# A Seminar on Designing a Binder for RsfS

## The target and its site

Our target is the ribosomal silencing factor RsfS from Verrucomicrobiales, though the chain shown may be only one domain of it. RsfS proteins are known for attaching to the large ribosomal subunit and keeping the two subunits from joining.

Target sequence: MEDLEIARACALYADDKKAENIRILDLRGLSPISDYFVLCTALSTPQLRAVRDEIIERMKEEHATAPSVKDGNFESQWIILVYGSVMVHILTPEKREYYALEELWGDAPELALTVEKPAPEPKAKKTPAKKAAAKKAPAKRAAKKKAD

The binder is a small protein of 94 residues, and we begin here.

Starting binder: SPRQRWFEVTVDGERVYLQEVRPKREGDVVHLGLIVKTEDRVGVIPFDVFEDDDGEWQFVPVGASDSLDDDYRDALLAVIQRNADAIAAVLVLN

Everything that follows, structures and binding outcomes alike, is computed; nothing has been measured at the bench.

The site on the target mixes characters. Strands supply V69, D71, W78, I80, V82 and M87. Helices add Y98, Y99, L101 and L104, and loops contribute P32, I33, W105 and D107. So we have a broad nonpolar and aromatic surface with acidic D71 and D107 on it. The binder answers mostly with its strands: Y17, Q19, V21 and R22 on strand 2, I35 and K37 on strand 3, V42 and V44 on strand 4. Loop residues S65, D66 and S67 reach D71 and N73, while R5 reaches L104 and D107.

Each trial changes the best design so far, which I call the parent sequence. Try guessing each outcome as the swaps are named.

## Strand 2 and the D71 loop

Trial 1. Consider Y to E at position 17, V to I at position 44 and S to P at position 67, which together are predicted to worsen binding by a large margin. The parent sequence stays as it was. Binder Y17 touches P32 and I33 on the target; E17 keeps only P32. I44 holds W78 and adds Y99, but the backbone H-bond from position 44 to D71 goes. P67 still touches D71, yet both of the H-bonds S67 made to it are lost. The binder also settles differently on the target. A charged E beside nonpolar I33 is probably a poor match, but three swaps share this loss.

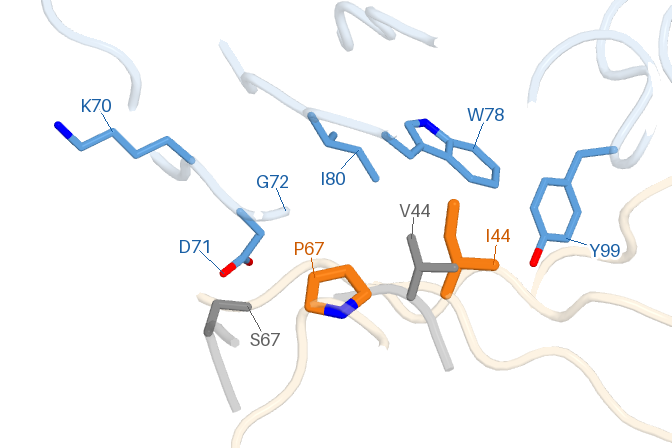
Close-up of V44I and S67P near target residues D71, W78 and Y99, with the old side chains gray, the new ones orange and the target blue. Dashes in these pictures mark polar contacts in a single prediction; the discussion ignores those that don't recur across predictions.

Trial 2. Variant E to L at position 20 with P to F at position 23, scored against the target: a predicted gain in affinity. This pair becomes the new parent sequence. Both positions lie on strand 2, near target L104. E20 makes only marginal contact there, whereas L20 rests against L104, a nonpolar side chain meeting another, which plausibly helps. F23 finds no lasting contact with the target. Some contacts elsewhere disappear, including V21 to L104, so the contact list alone doesn't fully account for the gain, and the pair can't be split.

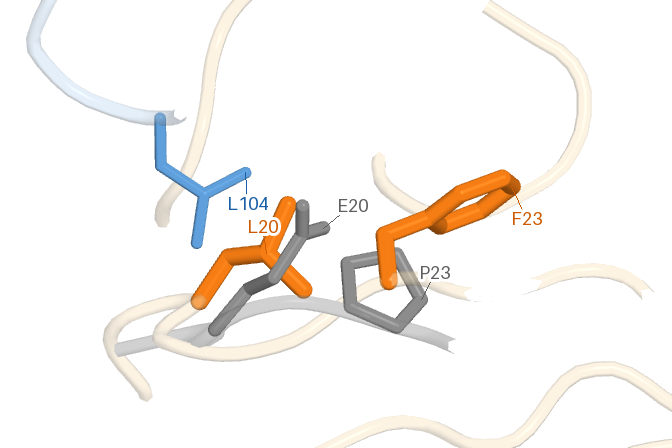
Close-up of E20L and P23F beside target residue L104.

## Around W78 and D71

Trial 3. For the variant with V to Y at position 21 and V to N at position 44, the predicted strength of binding shrinks, and the parent sequence is kept. V21 sits on strand 2 against W78, Y99 and L101; Y21 keeps the first two and loses L101. On strand 4, N44 still touches W78 and gains an H-bond to D71. So a new polar contact arrives and the prediction still falls. Nearby, R22 loses its H-bond to the backbone of Y98. These contacts don't tell us which swap does the harm.

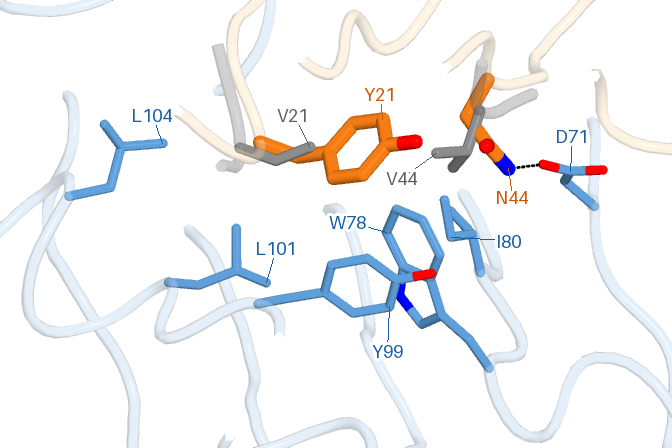
Close-up of V21Y and V44N near target residues D71, W78, Y99 and L101.

Trial 4. With S to D at position 67, the binder is likely looser than the parent sequence, by prediction, and the swap is dropped. This one stands alone, so the result belongs to it. In the parent sequence, S67 sits in a loop and makes an H-bond to target D71. D67 remains against D71 but loses that H-bond, and S65 loses its own H-bond to the same residue. The likely reason is charge: two acidic side chains now sit close together and should repel.

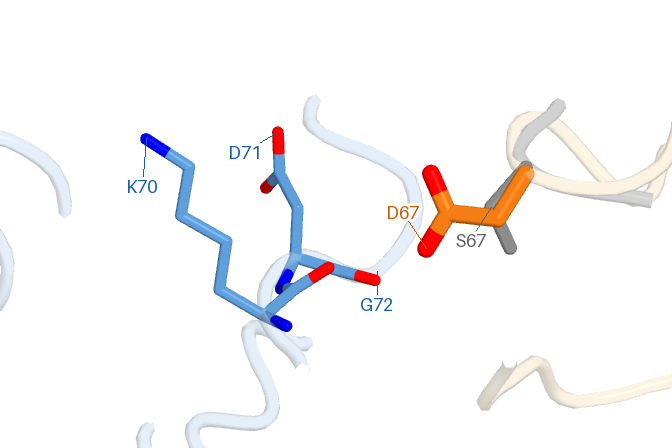
Close-up of S67D facing target residue D71, with K70 and G72 alongside.

Trial 5. What happens to predicted binding with V to M at position 44 is that it goes down, so the parent sequence stands. Again it's a single swap. V44 touches W78. The longer M44 touches W78 and Y99, and its backbone makes an H-bond to D71. S67 gains a backbone H-bond to D71 as well, while V21 loses Y99. On contacts alone you might expect an improvement, and they don't explain why the prediction goes the other way.

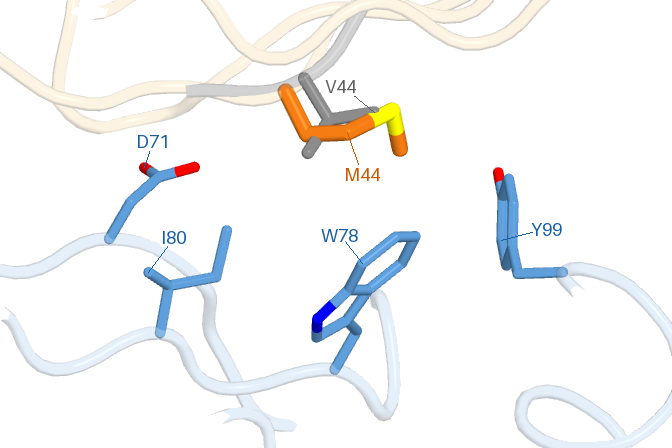
Close-up of V44M near target residues D71, W78 and Y99.

## The I33 side of the sheet

Trial 6. Once I to F at position 35 is considered, binding to the target is expected to decrease relative to the parent sequence, which we keep. I35 lies on strand 3 against I33. F35 holds I33 and adds V82 and M87, but the whole binder shifts, and V21 loses W78, Y99 and L101. A plausible reading is that the bulkier aromatic ring gains its neighbors at the expense of the packing around V21.

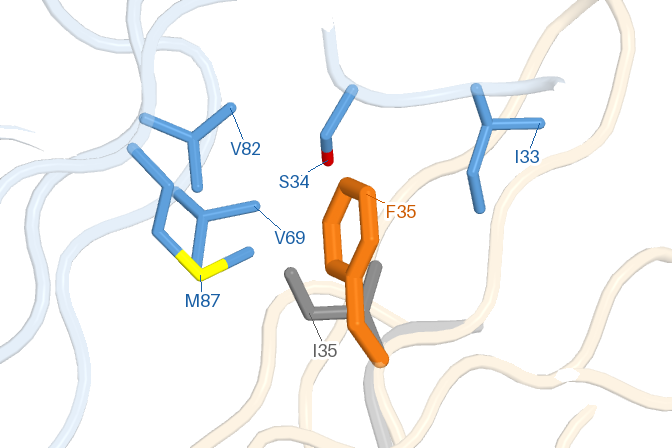
Close-up of I35F near target residues I33, V82 and M87, with the old binder laid onto the new pose.

Trial 7. Consider Y to W at position 17, R to F at position 22 and K to F at position 37, a trio predicted to make binding much worse. The parent sequence carries on unchanged. W17 keeps P32 and I33 and adds K144. F37 keeps all three of K37's neighbors: I33, V82 and M87. The clearest loss is at position 22, where R22 has an H-bond to the backbone of Y98 and contacts with Y98 and Y99. F22 can't form that side-chain H-bond, and touches W78 and Y99 instead. That may contribute, but the binder also shifts, and the three swaps can't be separated.

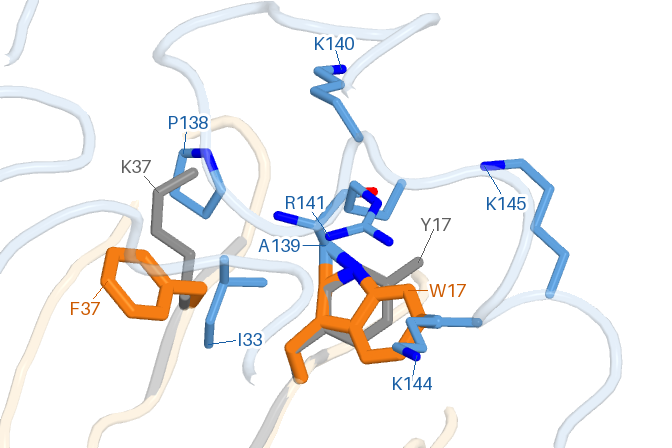
Close-up of Y17W and K37F near target residues I33 and K144, with the old binder laid onto the new pose.

## From the D107 corner to V69

Trial 8. Variant P to L at position 2, R to E at position 5 and V to G at position 21, scored against the target: a large predicted loss in affinity. The parent sequence remains. There, P2 has no lasting contact, R5 makes a salt bridge with D107 and an H-bond to the backbone of L104, and V21 covers W78, Y99 and L101. For the variant, the model can't place the binder reliably, so its new contacts can't be read. E5 would bring negative charge toward negative D107, a likely handicap, though not one we can isolate.

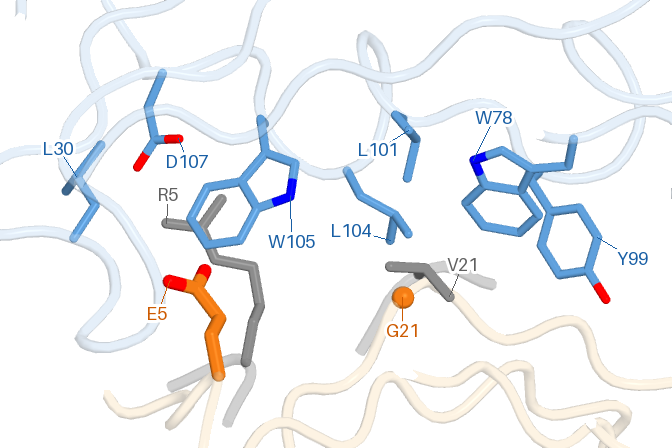
Close-up of R5E and V21G near target residues W78, L101, L104 and D107, with the variant laid onto the earlier design's pose.

Trial 9. For the variant with V to I at position 21 and V to T at position 42, the strength of binding shrinks sharply in the prediction, and the parent sequence is retained. I21 gives up W78, Y99 and L101 and touches M87 instead. V42, on strand 4, spans V69, K70, I80 and V82; T42 keeps only V69. The binder shifts too. The shorter reach across nonpolar I80 and V82 may be costly, but position 21 changes at the same time.

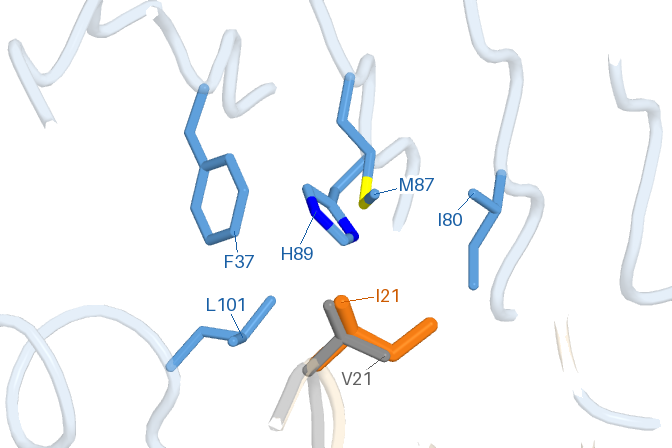
Close-up of V21I near target residues I80, M87 and L101, with the old binder laid onto the new pose.

## I33 and W105

Trial 10. With Q to A at position 19, the binder is likely tighter than the parent sequence, according to the prediction, and A19 is carried forward. Q19 sits on strand 2, with an H-bond to S31 and contacts with I33 and W105. A19 gives up the H-bond but keeps both contacts. Nearby, the backbone of L20 gains an H-bond to W105, and I35 gains M87. A small nonpolar side chain probably suits I33 and W105 well enough to make up for the lost H-bond.

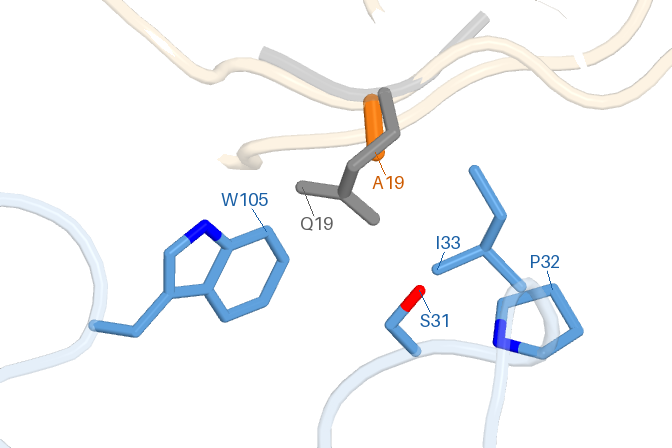
Close-up of Q19A near target residues S31, I33 and W105.

## The strand face at I80 and V69

Trial 11. What happens to predicted binding with I to W at position 35 and A to M at position 64 is that it goes down, and steeply. The parent sequence holds. I35 touches I33 and M87; W35 reaches those plus F37, I80 and H89. Position 64, on strand 5, has no lasting contact before or after. Meanwhile K37 loses V82, and V42 loses K70 and V82. The large ring may crowd its neighbors on the sheet, though M64 could matter within the binder itself.

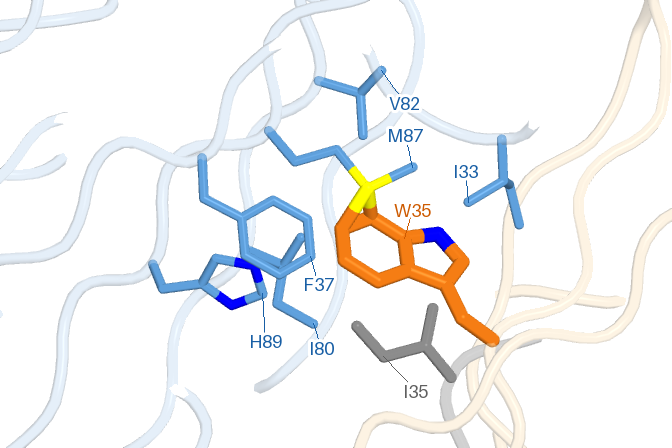
Close-up of I35W near target residues I33, F37, I80, M87 and H89.

Trial 12. Once D to E at position 40 and V to A at position 42 are considered, binding is expected to decrease relative to the parent sequence, so neither swap is kept. Position 40 is in a loop and only grazes V69, with either acid. V42 covers V69, K70, I80 and V82, while A42 keeps V69 alone. Less nonpolar side chain over that patch is the likelier reason, but S65 also loses its H-bond to D71.

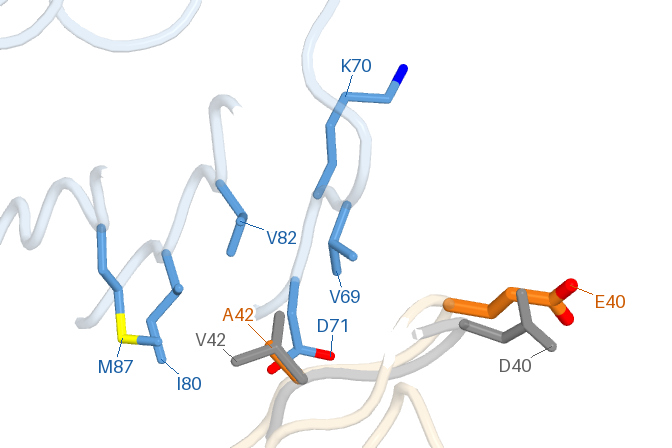
Close-up of D40E and V42A near target residues V69, K70, I80 and V82.

## Y99 and its neighbors

Trial 13. Consider V to S at position 21, E to N at position 39 and P to D at position 46, which together are predicted to improve binding. All three enter the new parent sequence. S21 keeps W78 but lets go of Y99 and L101. N39, in a loop, grazes V69 just as E39 did. On strand 4, P46 is at the margin of Y99, while D46 touches it and makes an H-bond to it. That new polar contact may help, but the trial can't say how the gain is shared.

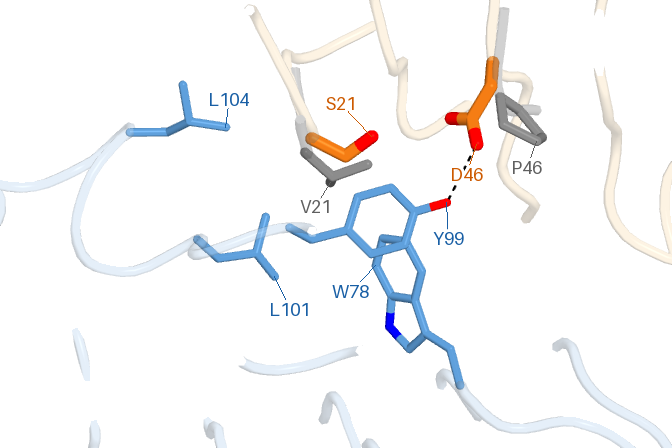
Close-up of V21S and P46D near target residues W78, Y99 and L101.

## Back to the corner and the margins

Trial 14. Variant R to A at position 5, scored against the target: essentially no predicted change in affinity. The parent sequence keeps its R. R5 holds the salt bridge with D107, the H-bond to the backbone of L104 and a contact with W105; A5 keeps only W105. The contacts alone would suggest a loss. Perhaps the exposed charge pair adds little here, since charged groups must shed water to meet.

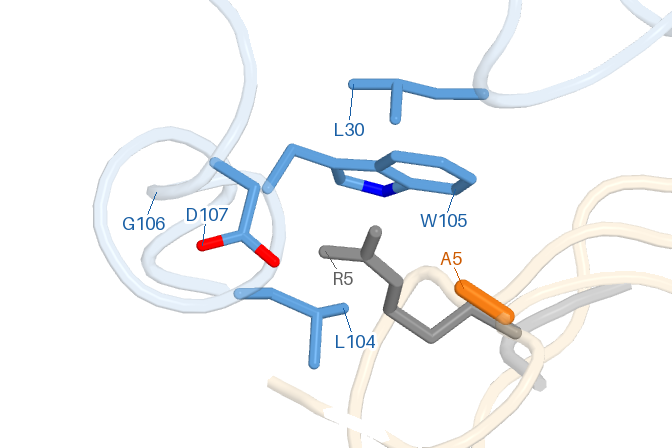
Close-up of R5A near target residues L104, W105 and D107.

Trial 15. For the variant with R to V at position 5, I to F at position 35 and R to F at position 41, the predicted strength of binding shrinks by a large margin, and the parent sequence stays. V5 keeps W105 but loses the polar links. F35 keeps I33 and W78, drops M87, and adds F37, H89 and L101. F41, in a loop, barely reaches V69, as R41 did. V42 loses K70 and I80. The bulkier ring at 35 may again disturb its surroundings, but this trial doesn't isolate it.

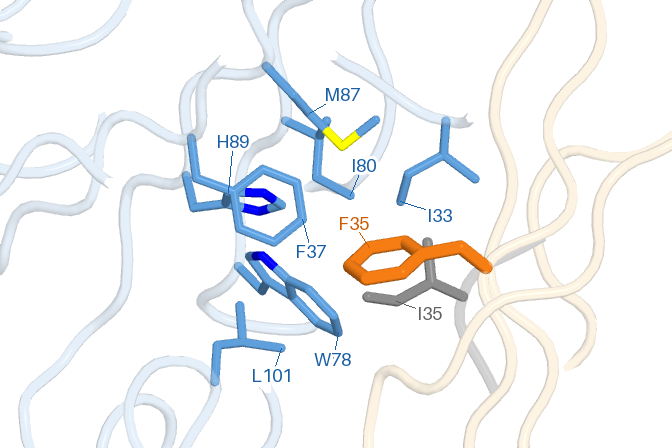
Close-up of I35F near target residues I33, F37, W78, M87, H89 and L101.

Trial 16. With F to L at position 23 and D to S at position 40, the binder is likely on par with the parent sequence, as predicted, and the parent sequence is kept. F23 makes only glancing contact with L104, and L23 has none that lasts. S40 stays at the edge of V69, like D40. Both positions sit at the margin of the interface, which probably explains why so little changes.

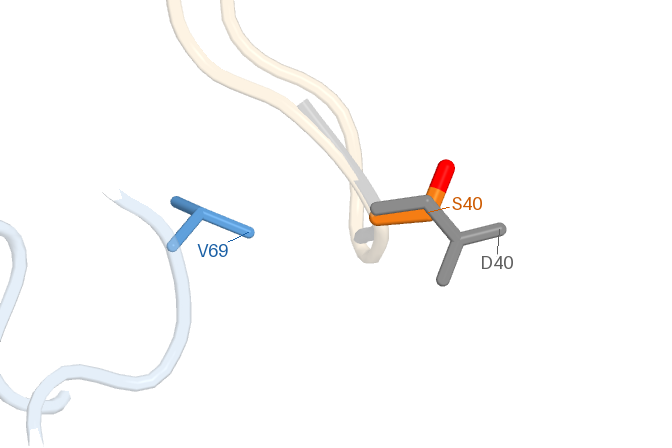
Close-up of D40S near target residue V69.

## The best design

The overall best is therefore the parent sequence from trial 13, with L20, F23, A19, S21, N39 and D46 added to the start. It is predicted to bind far better than the starting binder, and its modelled interface is confident.

Final binder: SPRQRWFEVTVDGERVYLALSRFKREGDVVHLGLIVKTNDRVGVIDFDVFEDDDGEWQFVPVGASDSLDDDYRDALLAVIQRNADAIAAVLVLN

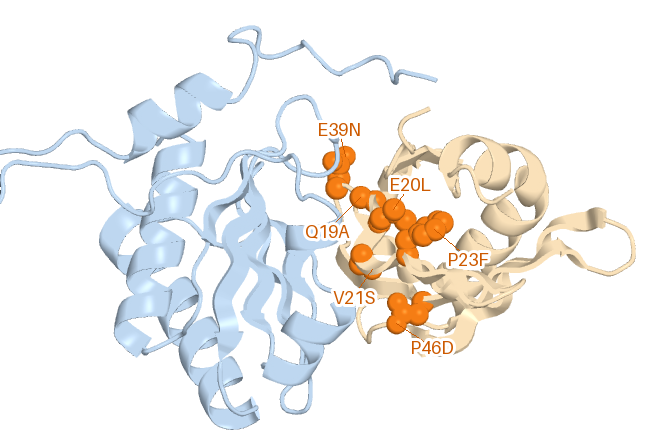
The whole final complex, with the target pale blue, the binder pale orange and the side chains that differ from the start shown as orange spheres.

## What this target wants from a binder

The predictions favor a nonpolar strand face with modest side chains. At position 35, I over I33, W78 and M87 is preferred: F alone is worse, and W or F in company is much worse, despite extra contacts. At position 42, keep V across V69, I80 and V82; both trials that shorten its reach lose, though each carries a second swap. At position 44, V remains the best choice tried, and M alone is worse.

Along strand 2, small A19 is favored beside I33 and W105. L20 against L104 and S21 near W78 come with gains, but only alongside other swaps. Keeping Y17 and R22 is the cautious choice, since the trials that change them also change other positions.

Near acidic D71, favor a side chain such as S67 that can form an H-bond, and avoid adding another acid. D46 beside Y99 looks promising, with its credit shared. R5 appears replaceable by A in the prediction, despite its salt bridge with D107. The broader lesson is that more contacts don't guarantee stronger predicted binding: what a swap does to its neighbors counts too.